Scientist: What surface of the target does this antibody Fv cover?

Colleague: It covers a helix rich in charged residues, the loop leading into it and part of a nearby strand, on a VapC45 PIN-like domain-containing protein from Hyphomicrobiales. All structures and outcomes here are model predictions, and none comes from experiment.

Scientist: The target sequence is: MKLLVDHNLSPAIARALQPLYPDHTFQALKDRFPPDTSDVDWMTELDRESGWAVLTKDLRIQSRPHERLALDRSKIVFFFLEGAWRKYSVPEAAARLIRLVPLMAKTVDIADRGRFALPINAGSKLRPHRD

The starting Fv is: VH: QVQLTESGPGLVAPSQSLSITCTVSGFSLTEYSIHWVRQPPGKGLEWLVVIFGAGSTHYNSALKSRLSISKDNSKSQVFLKMNSLQTDDTAMYYCARDMTLDYWGQGTTLTVSS VL: DIELTQSPATLSVTPGDSVSLSCRASQSVGQLLHWYQQKSHESPRLLIKYASTLESGIPSRFSGSGSGTDFTLSINSVETEDFGMYFCQQSRTQPLTFGGGTKLEIK

Co-folded model of the target and the binder:
């Protein structure tokens, strides 16, 4: 799995996960694309590479009707950190994500695209992300 | 068929500005990024700048103060400007498509000489 | 900036030989490394993208391997049209950077 950590999350998450899962790639968005890169632009670049998933708290493009079409057409799997995730410290979020990497990787192997709410616990099922 | 073609002034005096154009065909500038890359005679390649489909731009920080990129999607043209030219700016200038640089133009030579 | 160091600088071979060209990154680029061929007086041509993916229309005698910091371009049974310059490029971190190149020449 290739997982991009959106700039609304700490890049330390990608750096903490990488040593524990050498067969996967974890990258902070801001290390690859400067902060002023539009959501449409970095998603368009990722979509051409295939096999990328994105970890994010939210996407601004979801509320922009003309840009939403690019999101809906992309072959990217999105994992959203909703609810209680938004209150966790970076270390606590990283610790929980370590256990969820297998679930994310399995989802990327099966689905070409989709938007999912990531569960708190590794034993739980993914849910569709609600706009 | 994907094509990129650079056009520029050829010879420019020191302290002047470069303006070169990349004209593309076979794809939309709204869907693909365009990069500028230069190659001094007998030397390696140096990445200069990118403009993405929706208009985001990123510059090589070593040259950022002197570079400007823009485009006209309807004319399928990308424009590079470089200010304060010096003799070590003498190079072949290429435009290329995508982060993988999958298609390149033939290049345009810039010579900076008094 | 991520520096890419290519070795050897020059590689002299006879057609039919198999060769390997090295590219080393100063820090990890994951698999975001690409290989190009440039013949005399020509533009670069993409050979391999994402370390190991052969570009459409490139002969299967070309292959790429590696990840992180150490990458290899391999040519199985060099042909006369393969002589020229070979560059690596990383796209993990801006600015995009190129290696200094390896010249493949006839022995």
């Amino acid at each position: 799995m290739k997982l991009l950590v959106d700039h609304n999350l700490s890049p330390a998450i990608a750096r903490a996960l990488q040593p524990l899962y050498p067969d996967h790639t974890f990258q902070a968005l801001k290390d690859r694309f400067p902060p002023d890169t539009s959501d449409v632009d970095w998603m368009t670049e990722l979509d051409r590479e295939s096999g990328w998933a994105v970890l994010t708290k939210d996407l601004r493009i979801q509320s922009r009707p003309h840009e939403r079409l690019a999101l809906d057409r992309s072959k990217i799997v999105f994992f959203f950190l909703e609810g209680a995730w938004r209150k966790y410290s970076v270390p606590e979020a990283a610790a929980r994500l370590i256990r969820l990497v297998p679930l994310m990787a399995k989802t990327v192997d099966i689905a070409d695209r989709g938007r999912f709410a990531l569960p708190i616990n590794a034993g739980s099922k993914l849910r569709p992300h609600r706009d | 068929q994907v094509q990129l073609t650079e056009s520029g002034p050829g010879l420019v005096a020191p302290s002047q500005s470069l303006s070169i154009t990349c004209t593309v065909s076979g794809f939309s500038l709204t869907e693909y990024s365009i990069h500028w890359v230069r190659q001094p005679p007998g030397k390696g390649l140096e990445w200069l700048v990118v403009i993405f489909g929706a208009g985001s731009t990123h510059y090589n920080s070593a040259l950022k103060s002197r570079l400007s990129i823009s485009k006209d999607n309807s004319k399928s043209q990308v424009f590079l400007k470089m200010n304060s030219l010096q003799t070590d700016d003498t190079a072949m200038y290429y435009c290329a498509r995508d982060m993988t640089l999958d298609y390149w133009g033939q290049g345009t030579t810039l010579t900076v000489s008094s | 900036d991520i520096e890419l160091t290519q070795s050897p600088a020059t590689l002299s071979v006879t057609p039919g030989d198999s060769v390997s060209l090295s590219c080393r990154a100063s820090q990890s680029v994951g698999q975001l490394l690409h290989w190009y061929q440039q013949k005399s007086h020509e533009s670069p041509r993409l050979l391999i993208k994402y370390a190991s993916t052969l570009e459409s229309g490139i002969p299967s005698r070309f292959s790429g391997s590696g990840s992180g910091t150490d990458f290899t371009l391999s040519i199985n049974s060099v042909e006369t049209e393969d002589f020229g310059m070979y560059f690596c490029q990383q796209s993990r971190t801006q600015p995009l950077t190129f290696g200094g190149g390896t010249k493949l020449e006839i022995k």

Numbering runs sequentially along each chain, and residues without a VH or VL label are the target's. What does round one, VH E31V with Y32F in CDR-H1, do?

Colleague: It scores below the starting design. Originally, the VH Glu31 backbone hydrogen-bonds to Arg48, and VH Tyr32 rests against that arginine. Losing polar groups beside a positive charge may hurt, but the variant's pose is too uncertain to tell.

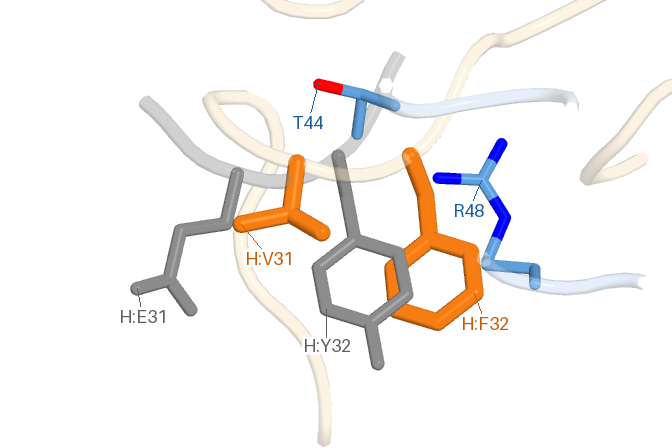
VH E31V and Y32F near Thr44 and Arg48, with old side chains gray, new ones orange and target residues blue. These views use one predicted model apiece and draw its polar contacts as dashes; some don't hold up in repeat predictions, and the text doesn't count them.

Scientist: What about VH S56L in CDR-H2?

Colleague: Predicted affinity is lower. VH Ser56 hydrogen-bonds to Ser38 and Asp41, whereas leucine only lies against Asp36 and Thr37. The Fv shifts, gaining some contacts but loosening the loop's hold on Val40 and Asp41. Leucine may be too bulky here.

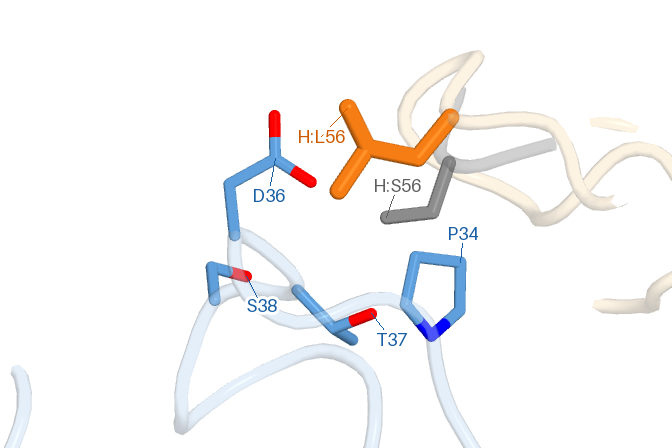
VH S56L near Asp36, Thr37 and Ser38, with the old binder laid onto the new pose.

Scientist: And VH G53D with S56Y?

Colleague: That pair is far less likely to bind, by the model. Both original residues hydrogen-bond to Asp41, and the variant has no dependable pose. An acid beside Asp41 or a crowding ring could each be responsible.

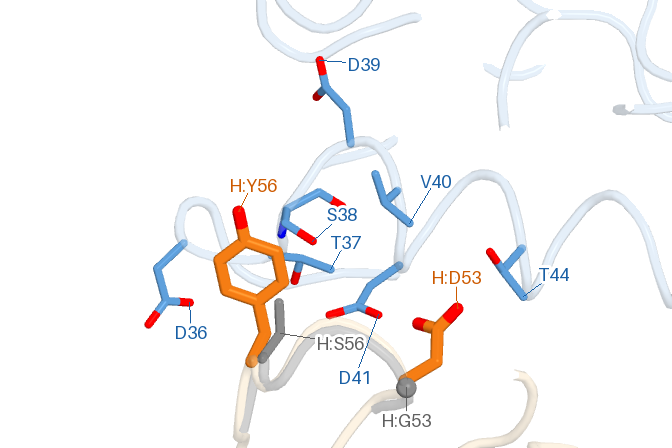
VH G53D and S56Y near Thr37, Ser38 and Asp41, with the variant laid onto the earlier pose.

Scientist: How does VH G53F with A54K fare?

Colleague: It scores far below the start. The backbones of VH Gly53 and Ala54 bond to Asp41, and the alanine touches Val40. The model cannot place the variant reliably, though such close backbone contact plausibly leaves little room for a ring.

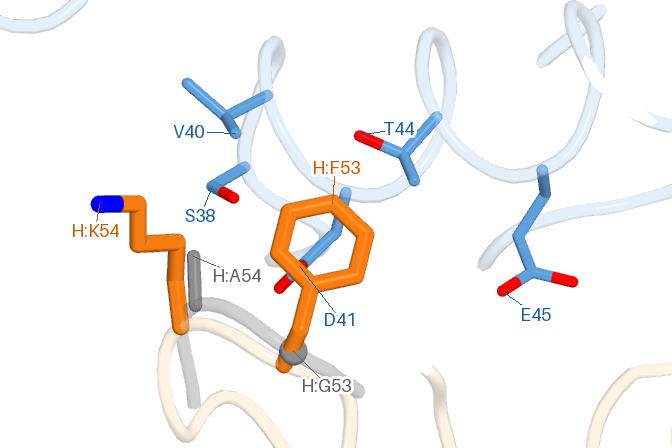
VH G53F and A54K near Val40, Asp41 and Thr44, with the variant laid onto the earlier pose.

Scientist: What happens with VL R92Y in CDR-L3?

Colleague: It is expected to be a much stronger binder and becomes the parent sequence. The arginine contacts only Gln27. Tyrosine keeps the backbone bond there, spreads over Gln18, Thr25, Phe26 and Gln27, and hydrogen-bonds to the Phe26 backbone. A flat ring with a polar tip seems to suit this strand.

The pose shifts too. VL Ser28 now bonds to Gln18 and VL Gln31 to Thr25, while VH Phe52 trades Asp41 for Pro34, and CDR-H2 gives up its Val40 contact and the VH Gly53 bond.

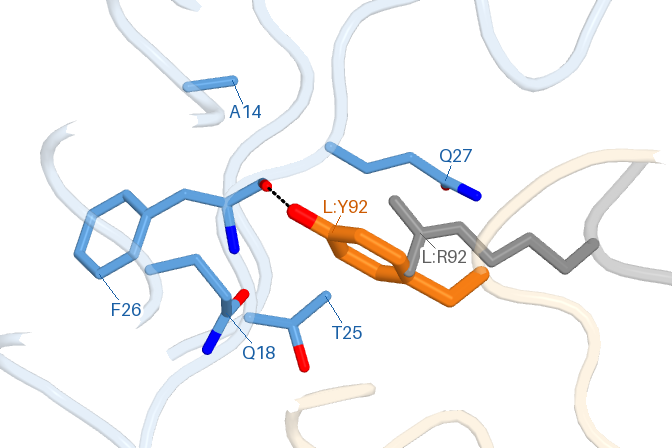
VL R92Y beside Gln18, Thr25, Phe26 and Gln27.

Scientist: Does VL Q94S, in the same loop, change anything?

Colleague: Predicted affinity is about the same, so the parent sequence stays. Glutamine leans on Asp31, while serine makes a backbone-to-backbone bond with it, apparently an even trade.

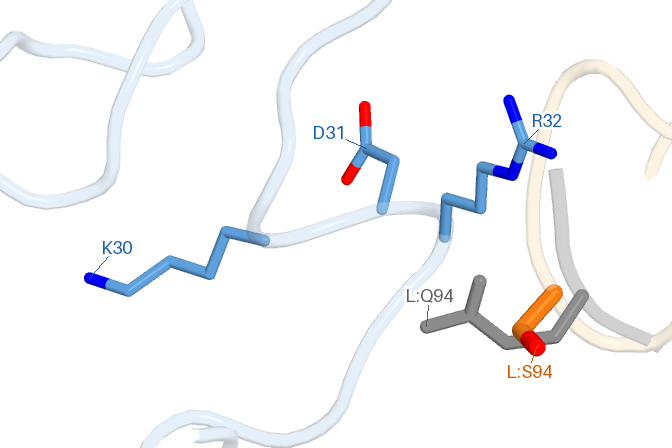
VL Q94S near Lys30, Asp31 and Arg32.

Scientist: What about VH S56D with VL G30A in CDR-L1?

Colleague: Together they are expected to reduce affinity sharply. VH Ser56 now touches Pro34 and bonds to the Asp36 backbone. Aspartate instead bonds to Ser38 and brings its negative charge close to Asp41. VL Ala30 presses on Thr25, which glycine only brushes, and the VL Ser28 bond to Gln18 and VL Gln31 backbone bond to Thr25 disappear. Repulsion, crowding or both could explain it.

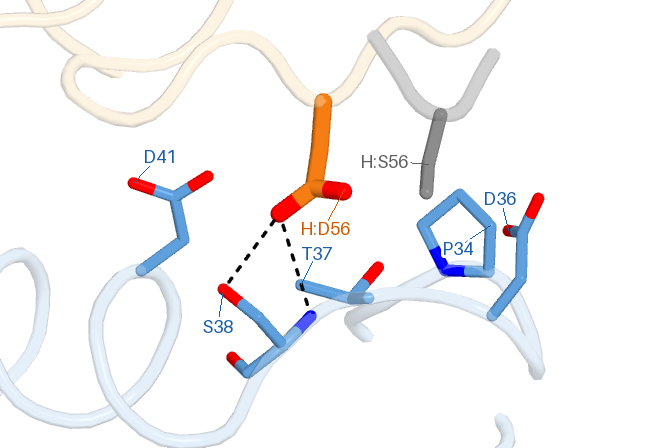
VH S56D near Pro34, Asp36, Ser38 and Asp41.

Scientist: And VH G55K in CDR-H2 with M99Q in CDR-H3?

Colleague: This variant scores above the parent sequence, and both mutations are carried forward. VH Met99 merely rests against Arg32, whereas glutamine hydrogen-bonds to it, as suits an amide beside an arginine. Neither glycine nor lysine at VH 55 makes a lasting contact, though positive charge might complement the acidic surface nearby. Neither mutation can be credited alone.

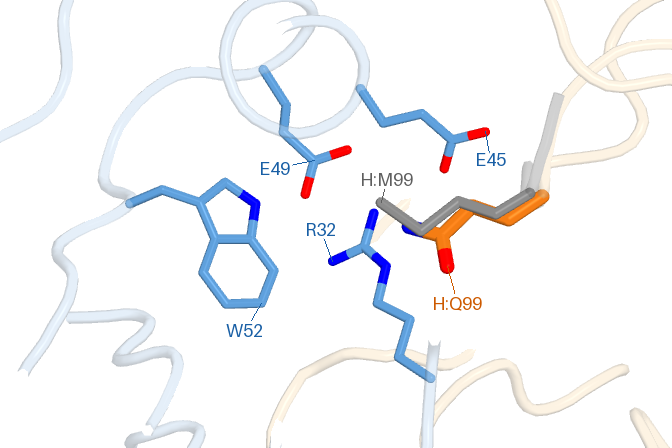
VH M99Q among Arg32, Glu45, Glu49 and Trp52.

Scientist: How does the round with VL Q31K in CDR-L1 go?

Colleague: The model makes it less likely to bind. VL Gln31 holds Thr25 through both backbone and side chain. Lysine keeps only the backbone bond, suggesting that the amide matters.

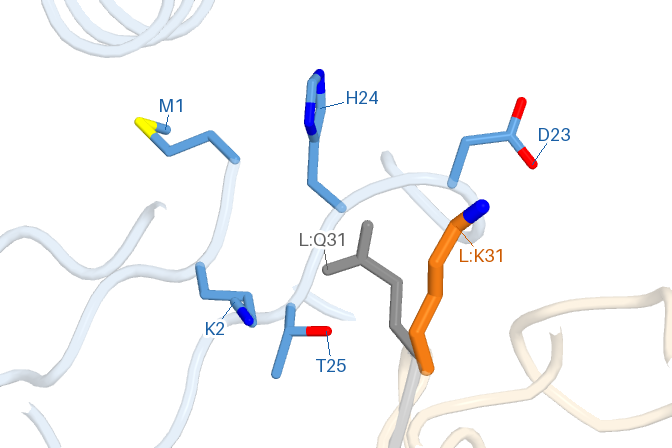
VL Q31K near Lys2, Asp23, His24 and Thr25.

Scientist: What if VH E31S is paired with VL Q31G?

Colleague: A weaker binder is expected. VH Ser31 preserves the backbone bond to Arg48, while VL Gly31 loses the side-chain bond to Thr25. That echoes the lysine result, although removing the VH acid may contribute.

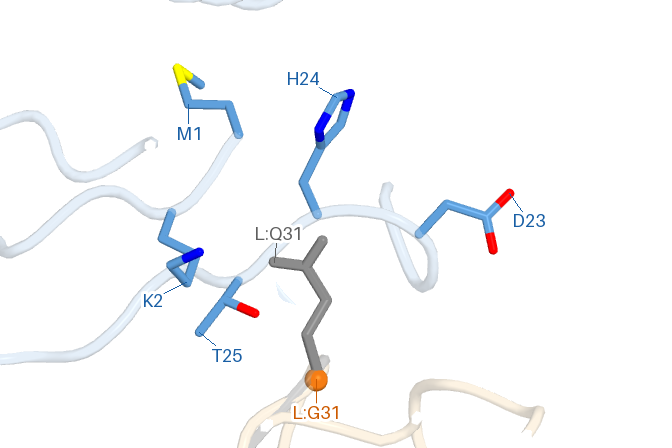
VL Q31G near Asp23, His24 and Thr25.

Scientist: And VH S56G with VL G30S?

Colleague: Predicted affinity is much lower. Glycine at VH 56 exchanges contacts with Pro34, Asp36 and Thr37 for a backbone bond to Asp41, and VH Phe52 leaves Pro34. VL Ser30 gains a bond to Thr25, but VL Ser28 loses Gln18. Both variants with a side chain at VL 30 lose that bond, hinting at tight space, though both also alter VH 56.

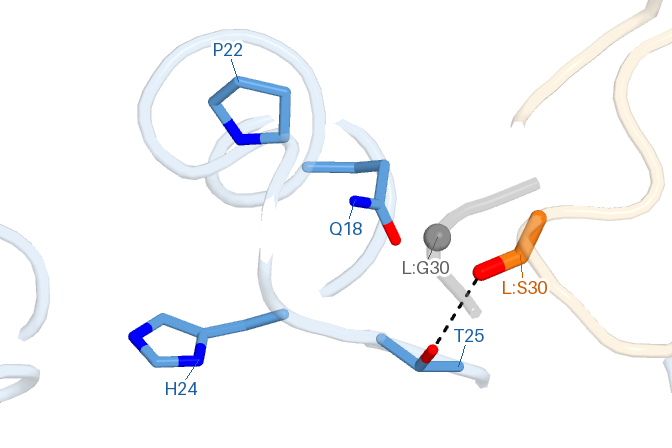
VL G30S near Gln18, Pro22, His24 and Thr25.

Scientist: What does VH S56A do alone?

Colleague: It is expected to enhance affinity and joins the parent sequence. Serine touches Pro34 and Asp36 and hydrogen-bonds to Thr37, while alanine simply nestles against Asp36 and Thr37. In this pose the hydroxyl appears dispensable, and a methyl group may fit the loop more snugly.

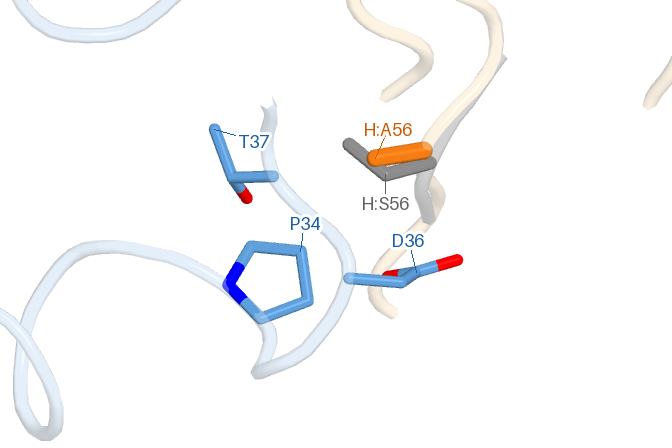
VH S56A beside Pro34, Asp36 and Thr37.

Scientist: How about VH T100S in CDR-H3 with VL Y92G?

Colleague: That scores below the parent sequence. VH 100 has no stable contact either way. Glycine at VL 92 only grazes the target, surrendering the ring's coverage of the strand. VL Ser28 loses Gln18 and VL Gln31 loses its side-chain bond to Thr25, although VH Gln99 gains a bond to Glu49. The missing tyrosine is the likelier cause.

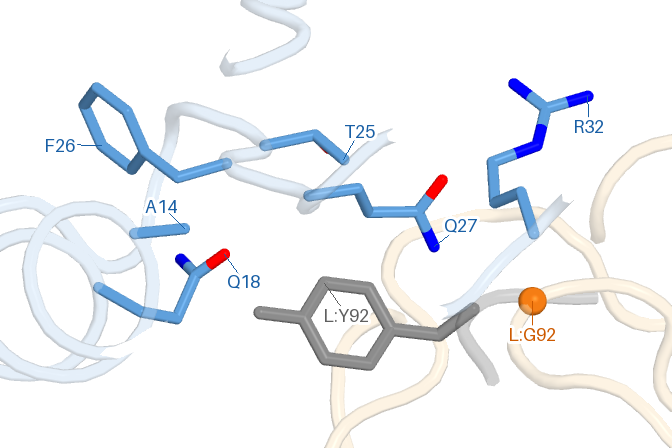
VL Y92G near Gln18, Thr25, Phe26 and Gln27.

Scientist: And VL T93S in CDR-L3?

Colleague: It scores about level, and the threonine stays. Either residue only skims Asp31, so the methyl group probably contributes little.

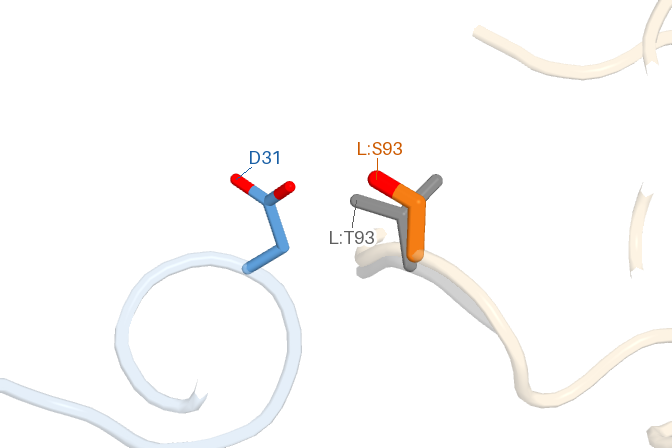
VL T93S near Asp31.

Scientist: What about VH A54K together with VL T93S?

Colleague: Predicted affinity is essentially unchanged, so neither is kept. VL Ser93 again skims Asp31. VH Lys54 retains the backbone bond to Asp41 and lies against it without forming a salt bridge. This tolerance points toward VH G53F as the earlier problem, though the parent sequence was different then.

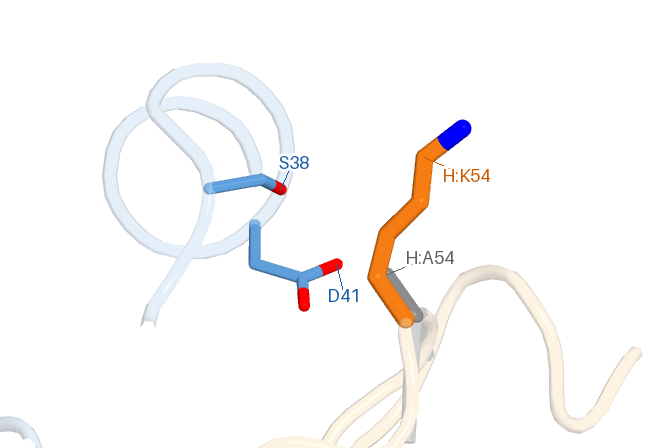
VH A54K near Ser38 and Asp41.

Scientist: Which design comes out best overall?

Colleague: The one carrying VH G55K, S56A and M99Q with VL R92Y. It scores far above the start, and its interface is modelled with confidence.

Its sequence is: VH: QVQLTESGPGLVAPSQSLSITCTVSGFSLTEYSIHWVRQPPGKGLEWLVVIFGAKATHYNSALKSRLSISKDNSKSQVFLKMNSLQTDDTAMYYCARDQTLDYWGQGTTLTVSS VL: DIELTQSPATLSVTPGDSVSLSCRASQSVGQLLHWYQQKSHESPRLLIKYASTLESGIPSRFSGSGSGTDFTLSINSVETEDFGMYFCQQSYTQPLTFGGGTKLEIK

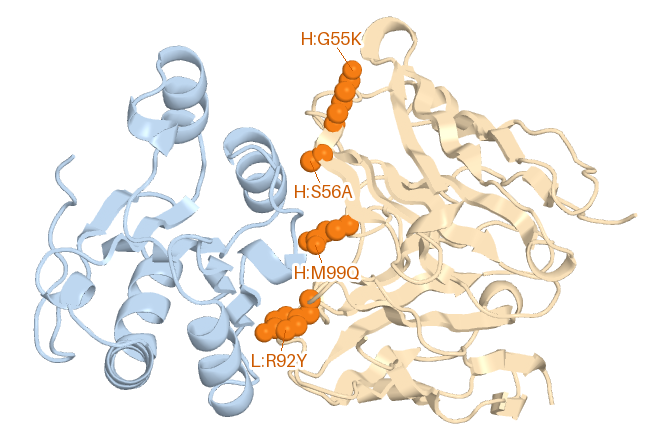
The final complex, with the target pale blue, the binder pale orange and side chains that differ from the start as orange spheres.

Scientist: So what does this target want from a binder?

Colleague: The predictions favor tyrosine at VL 92, lying across Gln18 and the strand from Thr25 to Gln27, supported by VL Ser28 and the amide of VL Gln31. They favor a small side chain at VH 56, with alanine the best tried. Glutamine at VH 99 offers Arg32 a polar partner, though its benefit is seen only alongside VH Lys55.

Other modelled anchors are never varied: VH Phe52 against Phe33 and Pro34, VH Ser33 bonding to Glu45, and salt bridges from VH Asp98 to Arg48 and VL Lys49 to Glu49. VH 54, VL 93 and VL 94 tolerate the changes tried.

The predictions argue against bulk at VH 56 and against losing the VL Gln31 amide. On the weaker evidence of paired mutations, they also discourage acid or glycine at VH 56, replacing the glycines at VH 53 and VL 30, and stripping polar groups from VH 31 and 32.